# Antibody Fv design against the sporulation protein YabP

YabP is a sporulation protein from Bacillota, and the sequence used here may represent only one domain of it.

Target sequence: MNDDLANLGQNIILEDRSKLSISGVEQVDNFNENTISLGTVRGGITIKGEDLNISKLNLEDGNVIIDGTINSITYINKEATGGKGGGFLGKMFK

The binder was an antibody Fv, with this starting sequence: VH: QVQLVQSGSELKKPGASVKVSCKASGYTFTNSILNWVRQAPGQGLEWMGWIIVKTAKPTYAQGFTGRFVFSLDTSVSTAYLQISSLKAEDTAVYYCARDLYDDDDYSYDLGILDVWGQGTTVTVSS VL: DIQMTQSPSTLSASVGDRVTITCRASQSIKDNLAWYQQKPGKAPKLLIYKASTLQSGVPSRFSGSGSGTEFTLTISSLQPDDFATYYCQQTYQSPATFGQGTKLEIK

A model of the two together, with the target as the first chain:
């Protein structure tokens, strides 16, 4: 784990529901035009939307730029998404 | 001079393991993303996944989530691909490759591969 | 997964010819397309990214165009050094997928 990224904190900046900047990204798990999944210093983040495009990663502060129509930005339990079936919802309710 | 130099060819039997190295030079290794790409004999290119060097966090393409492990030794600026329980179908050339760096915004263009290692041929035969 | 289909699979041409290779995506990838050249026994070399941006050091006879689902790589005047296999690659979504390749041969 890179603790230096965690010490910088995390910012999420959304402009006009169409340009999203997220810092503290440690892992890009998968991405397509409707869903982007990230591992971050503050837990997992799922972005839902339309015509999403993730193209750049700045490794000094872990910043990603996402373009498209942003419908939701959701934090999720990092351990729950790490391979247990139904795990993040199950952990949240147990 | 930015370059990636890979370890030499390997001849293995089914069931063995192999560890391919990819040594980086000419740039700051810890601020990079390294990809692994497979090319079976006479076939095209297949993206296996990447590892973010700063965080040591790998992401594997589906189909490469089992016997394939990406790892790093930052003290020698080297990335590794380890393949366990080798099968004949693992016979291929394996490339490491770095994402394109954009000096204007100090960011990497995800998935665009501008610097490639020379490739390591792994042959698995009974 | 986004499938990338190149055409033709093999192309025969002479030095000086203008050649065009086509790449089709199974869904829109906007401009998220790269082109690579690979010679036998060598690693691929990046030629073009973001559909039309020429990589540094690549000769200006190479150009790319297209967006959405249809893309072309054009070599305006074929040189002996250009006989190789060419791959397109989409970078719009994971997994990043390559076309099956187009082999450009001397006629």
């Amino acid at each position: 784990m890179n603790d230096d990224l965690a010490n910088l904190g995390q910012n999420i900046i959304l402009e006009d529901r169409s340009k999203l900047s997220i810092s503290g990204v440690e892992q890009v798990d998968n991405f397509n035009e409707n869903t982007i999944s990230l591992g971050t210093v503050r837990g997992g983040i799922t972005i839902k939307g339309e015509d999403l495009n993730i193209s750049k990663l700045n490794l000094e502060d872990g910043n990603v730029i996402i373009d498209g129509t942003i419908n939701s930005i959701t934090y999720i339990n990092k351990e729950a998404t790490g391979g247990k079936g139904g795990g993040f919802l199950g952990k949240m309710f147990k | 001079q930015v370059q990636l130099v890979q370890s030499g060819s390997e001849l293995k039997k089914p069931g063995a393991s192999v560890k391919v190295s990819c040594k980086a030079s000419g740039y700051t290794f810890t601020n990079s993303i390294l990809n692994w790409v497979r090319q079976a004999p006479g076939q095209g290119l297949e993206w296996m996944g990447w590892i973010i060097v700063k965080t040591a966090k790998p992401t594997y393409a589906q189909g490469f989530t089992g016997r394939f492990v990406f790892s790093l030794d930052t003290s020698v600026s080297t990335a590794y691909l380890q393949i366990s329980s080798l099968k004949a179908e693992d016979t291929a050339v394996y490339y490491c490759a770095r994402d394109l760096y954009d000096d204007d915004d100090y960011s990497y263009d995800l998935g665009i591969l501008d610097v490639w290692g020379q490739g390591t041929t792994v042959t698995v035969s009974s | 997964d986004i499938q990338m289909t190149q055409s033709p699979s093999t192309l025969s041409a002479s030095v000086g010819d203008r050649v065009t290779i086509t790449c089709r995506a199974s869904q829109s990838i906007k401009d998220n397309l790269a082109w690579y050249q690979q010679k036998p026994g060598k690693a691929p070399k990046l030629l073009i990214y973001k559909a039309s941006t020429l990589q540094s050091g690549v000769p200006s006879r190479f150009s790319g165009s297209g967006s959405g689902t249809e893309f072309t790589l054009t070599i305006s005047s074929l040189q002996p050094d250009d006989f190789a296999t060419y791959y397109c690659q989409q970078t719009y979504q994971s997994p990043a997928t390559f076309g099956q390749g187009t082999k450009l041969e001397i006629k």

The site lay mainly along a YabP strand from Glu26 to Asn32 and a loop from Asp51 to Glu60. Nothing here was measured; all structures and effects are computed predictions.

Numbering is sequential within each chain. Binder residues are marked VH or VL, and unmarked residues belong to YabP. Each variant was made from, and compared with, the working design, meaning the best one up to that point.

## CDR-H3 and CDR-L3 at the loop and strand

VH Tyr106Val replaced a CDR-H3 residue that only grazed Asn58. The predictions made it a loser for binding. The valine's backbone hydrogen-bonded to Asn58, but VL Ser94 lost its packing on Asn30. The tyrosine may have helped shape CDR-H3, although the contacts left the cause unclear.

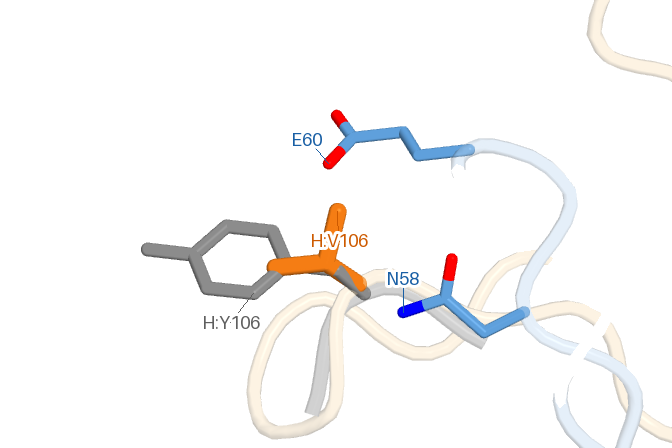
VH Tyr106Val beside Asn58 and Glu60, with the old side chain gray, the new one orange and target residues blue. Only one of the repeated predictions is pictured each time, with dashes for its possible hydrogen bonds; the text goes by what most predictions agree on, which may be fewer bonds.

VL Tyr92Trp changed a CDR-L3 residue that rested on Glu33 and Asn53 and hydrogen-bonded to the Leu52 backbone. This variant was predicted to bind more weakly than the working design. Tryptophan extended the packing to Asp51, and its backbone bonded to Asn53. However, the Leu52 bond disappeared, as did the bond from VL Lys30 to the Asp51 backbone. The larger ring apparently could not stand in for the tyrosine hydroxyl.

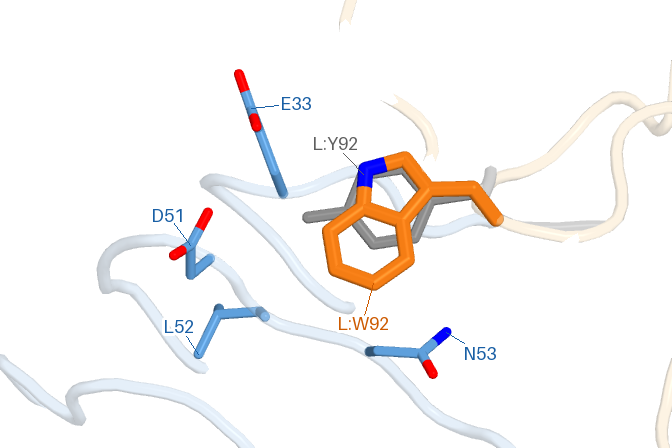
VL Tyr92Trp with Glu33, Asp51, Leu52 and Asn53.

VL Ser94Ala removed the hydroxyl from a CDR-L3 serine that lay against Asn30 and Phe31 and bonded to the Phe31 backbone through both its side chain and its main chain. Modeling suggested much looser binding. No reliable placement on YabP emerged, so the hydroxyl may have helped anchor CDR-L3 to the strand.

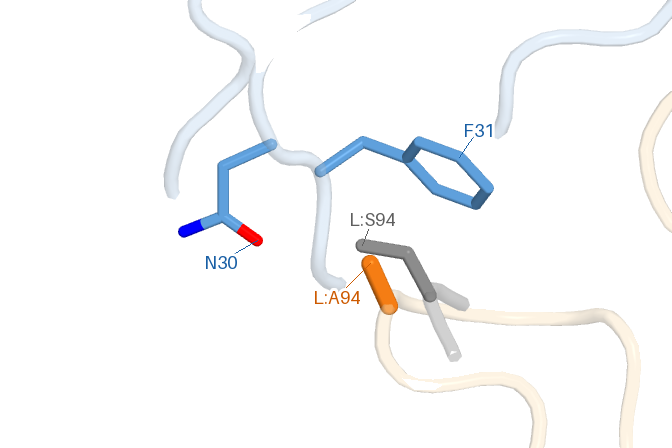
VL Ser94Ala near Asn30 and Phe31.

VL Tyr92Phe removed only the hydroxyl that reached the Leu52 backbone. The predicted effect was weaker binding. The ring still lay on Glu33 and Asn53, and VL Asn32 gained a hydrogen bond to Asn53, but the Leu52 bond was gone. This pointed to a role for the hydroxyl beyond the ring's packing.

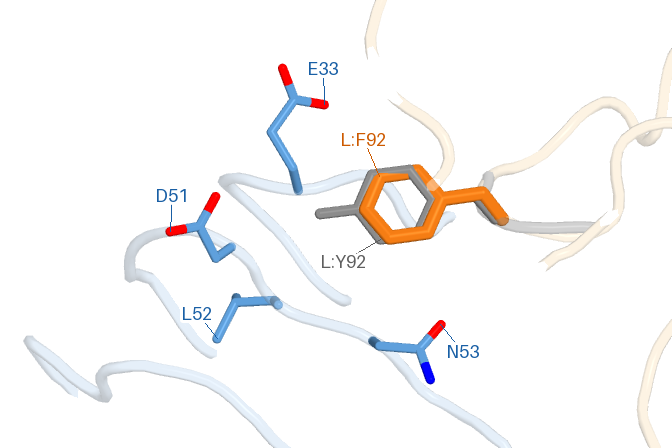
VL Tyr92Phe with Glu33, Asp51, Leu52 and Asn53.

VH Ser107Pro altered a CDR-H3 residue nestled against Lys56 and Asn58. It counted as a loss for predicted binding. Proline merely brushed Leu57, and VH Asp102 and VH Asp105 lost their salt bridges to Lys56. Proline restricts the backbone and probably bent CDR-H3 away from the arrangement that presented those acids.

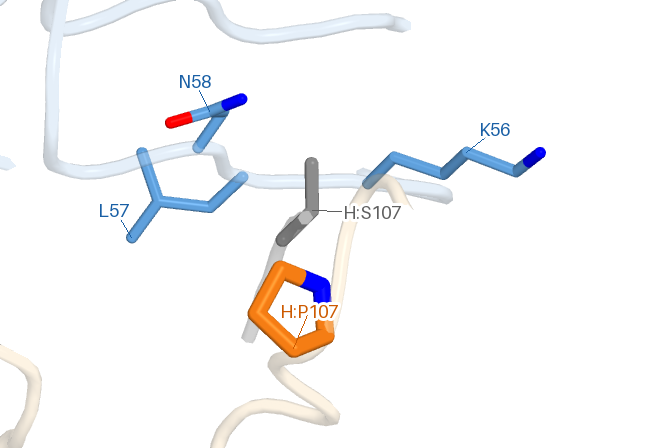
VH Ser107Pro alongside Lys56, Leu57 and Asn58.

## CDR-H1 near Leu59

VH Ser32His enlarged a residue that had only marginal contact with Leu59. The variant was expected to bind far more weakly than the working design. Its complex could not be modeled with confidence, so no contacts explained the result. One possibility was that the ring crowded neighboring binder loops.

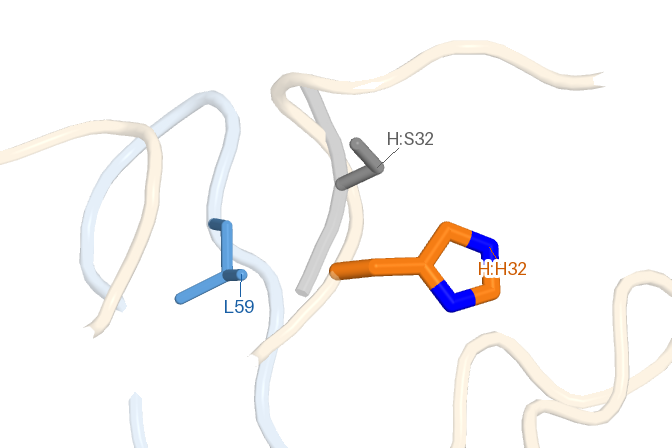
VH Ser32His near Leu59.

## The region around Phe31

VL Ser94Asp put a carboxylate in place of the hydroxyl that bonded to the Phe31 backbone. The modeled complex indicated looser binding. Aspartate kept the serine's packing and hydrogen bonds, so the contacts did not account for the drop. Placing a negative charge near Asp29, partly shielded from water, may have been costly.

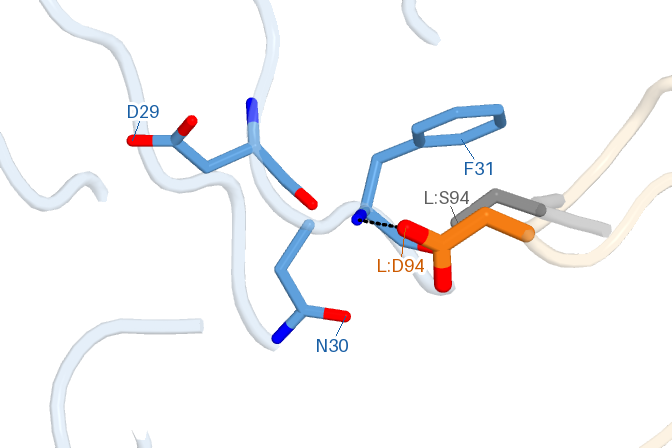
VL Ser94Asp with Asp29, Asn30 and Phe31.

VL Ser94Gly removed the side chain that met Asn30 and Phe31. The predicted effect was much weaker binding. As with alanine, no dependable complex emerged. Glycine lacks the hydroxyl and also makes a loop more flexible, and either could have unsettled the pairing with the strand.

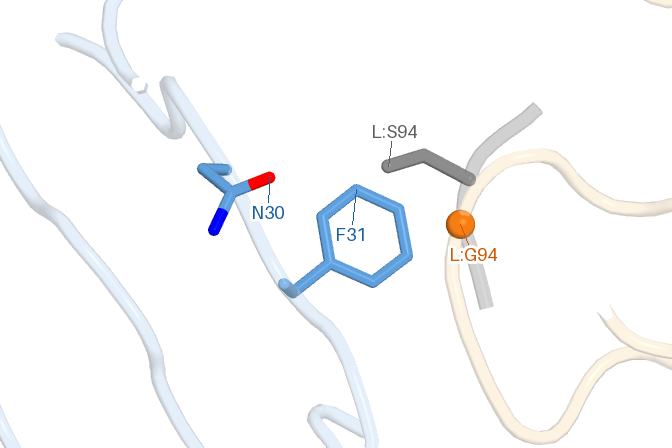
VL Ser94Gly near Asn30 and Phe31.

VH Leu110Arg/VL Tyr92Ile changed two residues together. The leucine had lain along Ile54 to Leu57, pairing its backbone with Ser55, while the tyrosine had met Glu33, Leu52 and Asn53. The pair was a heavy loser for predicted binding. Arginine touched Phe31 and Ile54 and bonded to Asn53 and the Ile54 backbone, but the Ser55 pairing was lost. Isoleucine only skimmed Phe31 and Asn53, and VH Lys54 lost its bonds to the Leu59 and Glu60 backbones. The hold on the YabP loop seemed broadly disturbed, though the blame could not be divided between the substitutions.

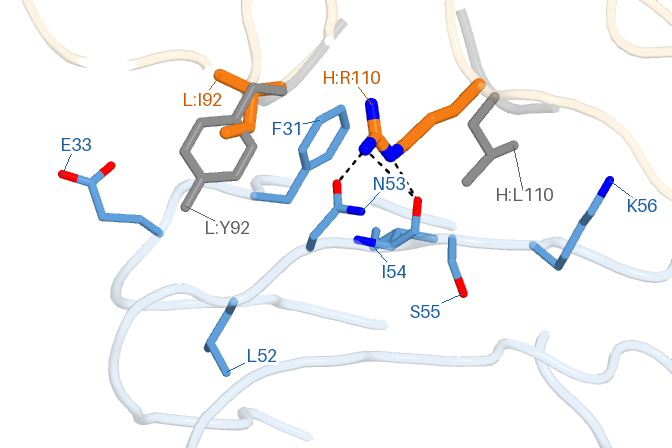
VH Leu110Arg/VL Tyr92Ile with Phe31, Glu33 and the stretch from Leu52 to Lys56.

VH Gly111Leu added a side chain at a CDR-H3 position with no consistent target contact. This variant was predicted to bind more strongly and became the working design. The leucine settled against Phe31, while VH Leu110 gave up its contact with Leu57. Covering more of the aromatic ring with a nonpolar side chain probably supplied the gain.

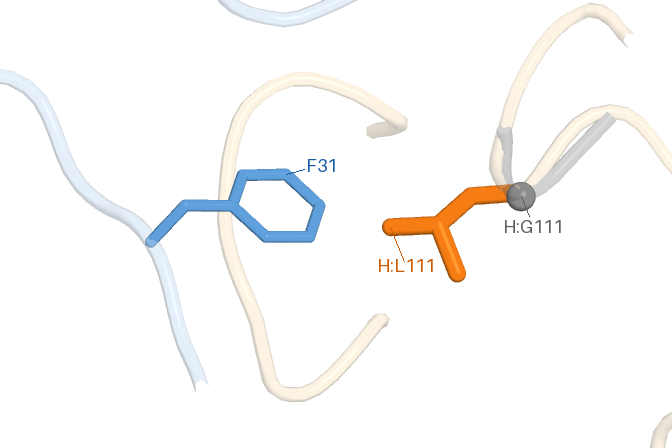
VH Gly111Leu beside Phe31.

VL Ser94Lys placed a long, positive side chain where serine had bonded to the Phe31 backbone. Modeling suggested looser binding than in the new working design. Lysine kept the main-chain pairing and packing with Phe31, but its side chain bonded to the Asp29 backbone instead. It was apparently too long to reproduce the serine's close bond.

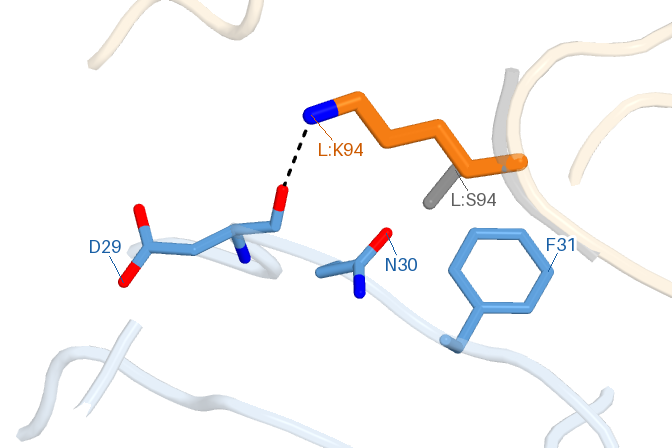
VL Ser94Lys with Asp29, Asn30 and Phe31.

VL Ser94Glu introduced a long acid at the same Phe31 contact. Its computed effect was much weaker binding. Glutamate bonded to the Asn30 and Phe31 backbones and kept the main-chain pairing, while VH Ile52 lost touch with Leu57. These contacts hardly explained so large a drop. As with aspartate, charge may have been the cost, here compounded by size.

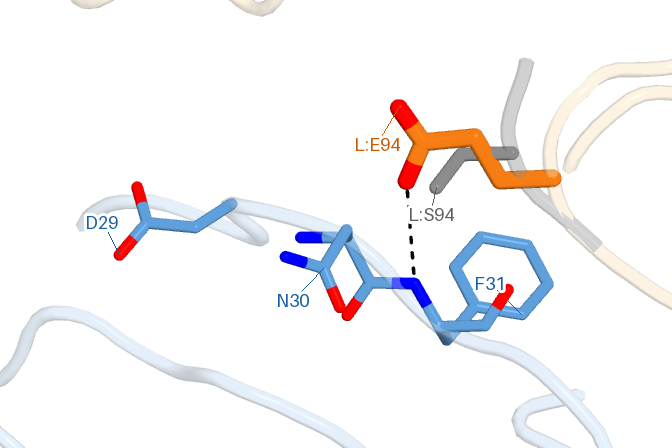
VL Ser94Glu with Asp29, Asn30 and Phe31.

VL Ser94Tyr exchanged the serine at Phe31 for a hydroxyl carried on a large ring. In the predictions, it lost by a wide margin. Tyrosine lay on Asn30 and Phe31 and kept the main-chain pairing, but made no side-chain bond to Phe31. VL Gln93 gained a bond to the Glu33 backbone, while VH Thr59 left Asp29 and VH Lys54 lost its Glu60 bond. Taken together, the substitutions here suggested a need for a small, uncharged hydrogen-bonding group.

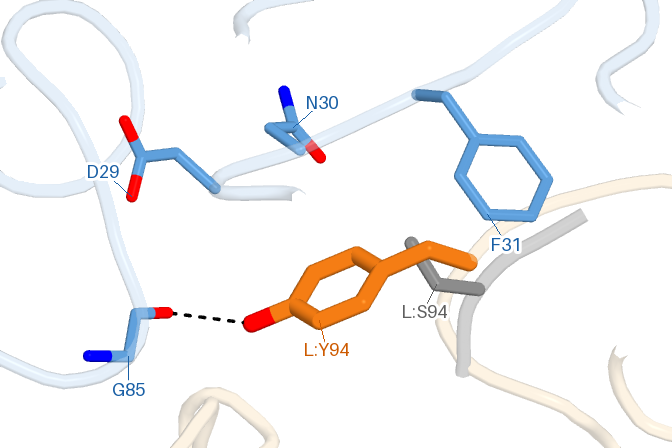
VL Ser94Tyr with Asp29, Asn30, Phe31 and Gly85.

## CDR-H2 at Gln27

VH Pro58Leu replaced a residue whose backbone hydrogen-bonded to Gln27. The variant was computed to bind more strongly and was carried forward. Leucine kept that bond without adding a side-chain contact. Elsewhere, VH Asp109 gained packing on Lys56 and VL Gln93 lost it on Phe31. The benefit was not evident from the contacts, though removing proline may have let the neighboring backbone relax.

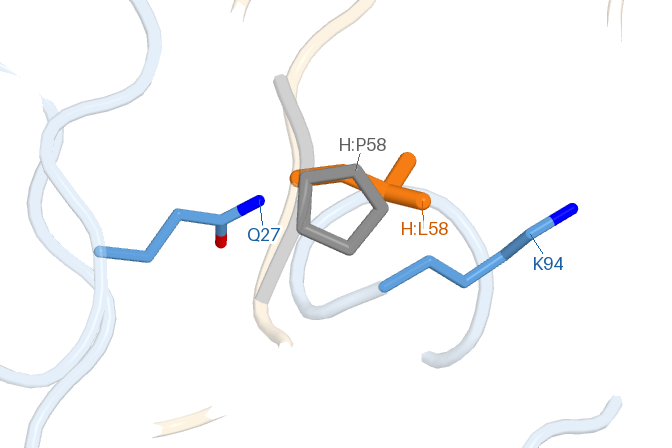
VH Pro58Leu with Gln27 and Lys94 of YabP.

## CDR-H3 at Lys56 and Phe31

VH Ser107Ile put a branched, nonpolar residue where serine had met Lys56 and Asn58. The modeled complex pointed to looser binding. Isoleucine retained those contacts, and VH Tyr106 gained a backbone pairing with Leu59 and packing on Glu60. As with proline, however, VH Asp102 and VH Asp105 lost their salt bridges to Lys56. A small, flexible residue here seemed to keep those acids in position.

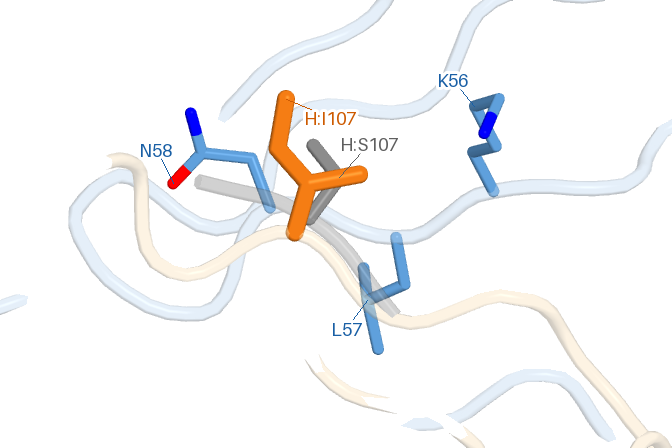
VH Ser107Ile alongside Lys56, Leu57 and Asn58.

VH Tyr108His/VH Asp109Asn changed a tyrosine that paired with the Leu57 backbone and rested on Leu59, and an aspartate that lay against Lys56 and formed a salt bridge with it. The expected effect was stronger binding, and both substitutions entered the working design. Histidine preserved the tyrosine's contacts, while asparagine kept the packing without the salt bridge. VH Ile52 gained contact with Leu59 and the VH Lys57 backbone bonded to Gln27, although VH Thr59 lost its bond to Val28. Less crowding of negative charge or a better fit of the smaller ring may have helped, but neither substitution was tested alone.

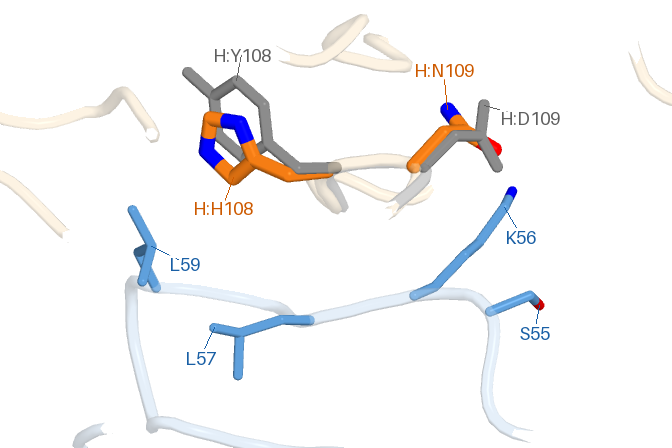
VH Tyr108His/VH Asp109Asn with Ser55, Lys56, Leu57 and Leu59.

VH Leu111Phe made the residue resting on Phe31 aromatic. It was about neutral for predicted binding, so leucine stayed. Phenylalanine also lay on Phe31, but VH Trp50 and VL Ser94 no longer packed there. The larger ring seemed to redistribute contact around Phe31 without improving it.

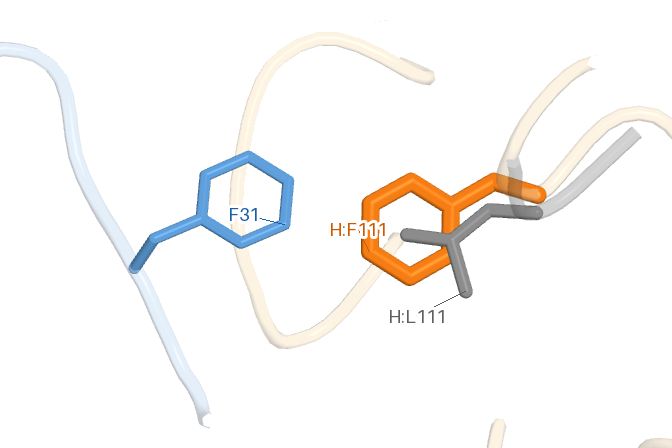
VH Leu111Phe beside Phe31.

## The final design and what YabP favors

The best design carried Pro58Leu/Tyr108His/Asp109Asn/Gly111Leu, all in VH. It was predicted to bind far better than the starting Fv, and its interface was modeled with confidence.

Final sequence: VH: QVQLVQSGSELKKPGASVKVSCKASGYTFTNSILNWVRQAPGQGLEWMGWIIVKTAKLTYAQGFTGRFVFSLDTSVSTAYLQISSLKAEDTAVYYCARDLYDDDDYSHNLLILDVWGQGTTVTVSS VL: DIQMTQSPSTLSASVGDRVTITCRASQSIKDNLAWYQQKPGKAPKLLIYKASTLQSGVPSRFSGSGSGTEFTLTISSLQPDDFATYYCQQTYQSPATFGQGTKLEIK

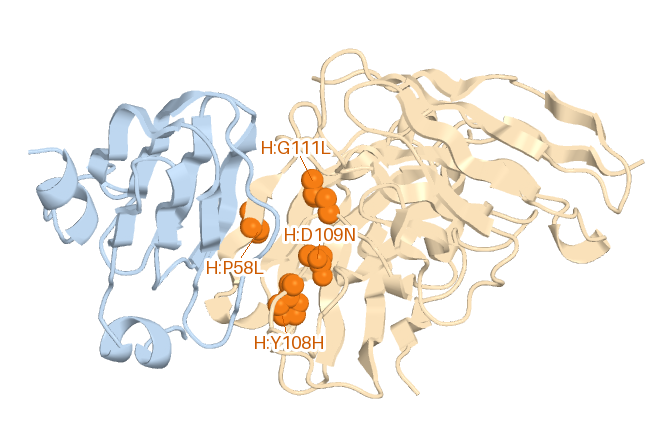
The whole final complex, with YabP pale blue, the Fv pale orange and the side chains that differ from the start shown as orange spheres.

Along the YabP strand, the predictions favored nonpolar cover for Phe31, provided by VH Trp50 and a leucine or phenylalanine at VH 111. They also favored serine at VL 94 to bond with the Phe31 backbone. CDR-H2 held Glu26 to Val28, with leucine preferred over proline at VH 58.

Along the YabP loop, the favored arrangement had tyrosine at VL 92 reaching the Leu52 backbone, and VH Leu110 and VH His108 pairing their backbones with Ser55 and Leu57. Lys56 was met by VH Asp102 and VH Asp105, apparently helped by serine at VH 107. The acid at VH 109 was dispensable, at least alongside VH His108.

The predictions argued against shrinking, enlarging or charging VL Ser94, and against giving up the VL Tyr92 hydroxyl. They also disfavored histidine at VH 32, valine at VH 106, proline or isoleucine at VH 107, and the combination VH Leu110Arg/VL Tyr92Ile.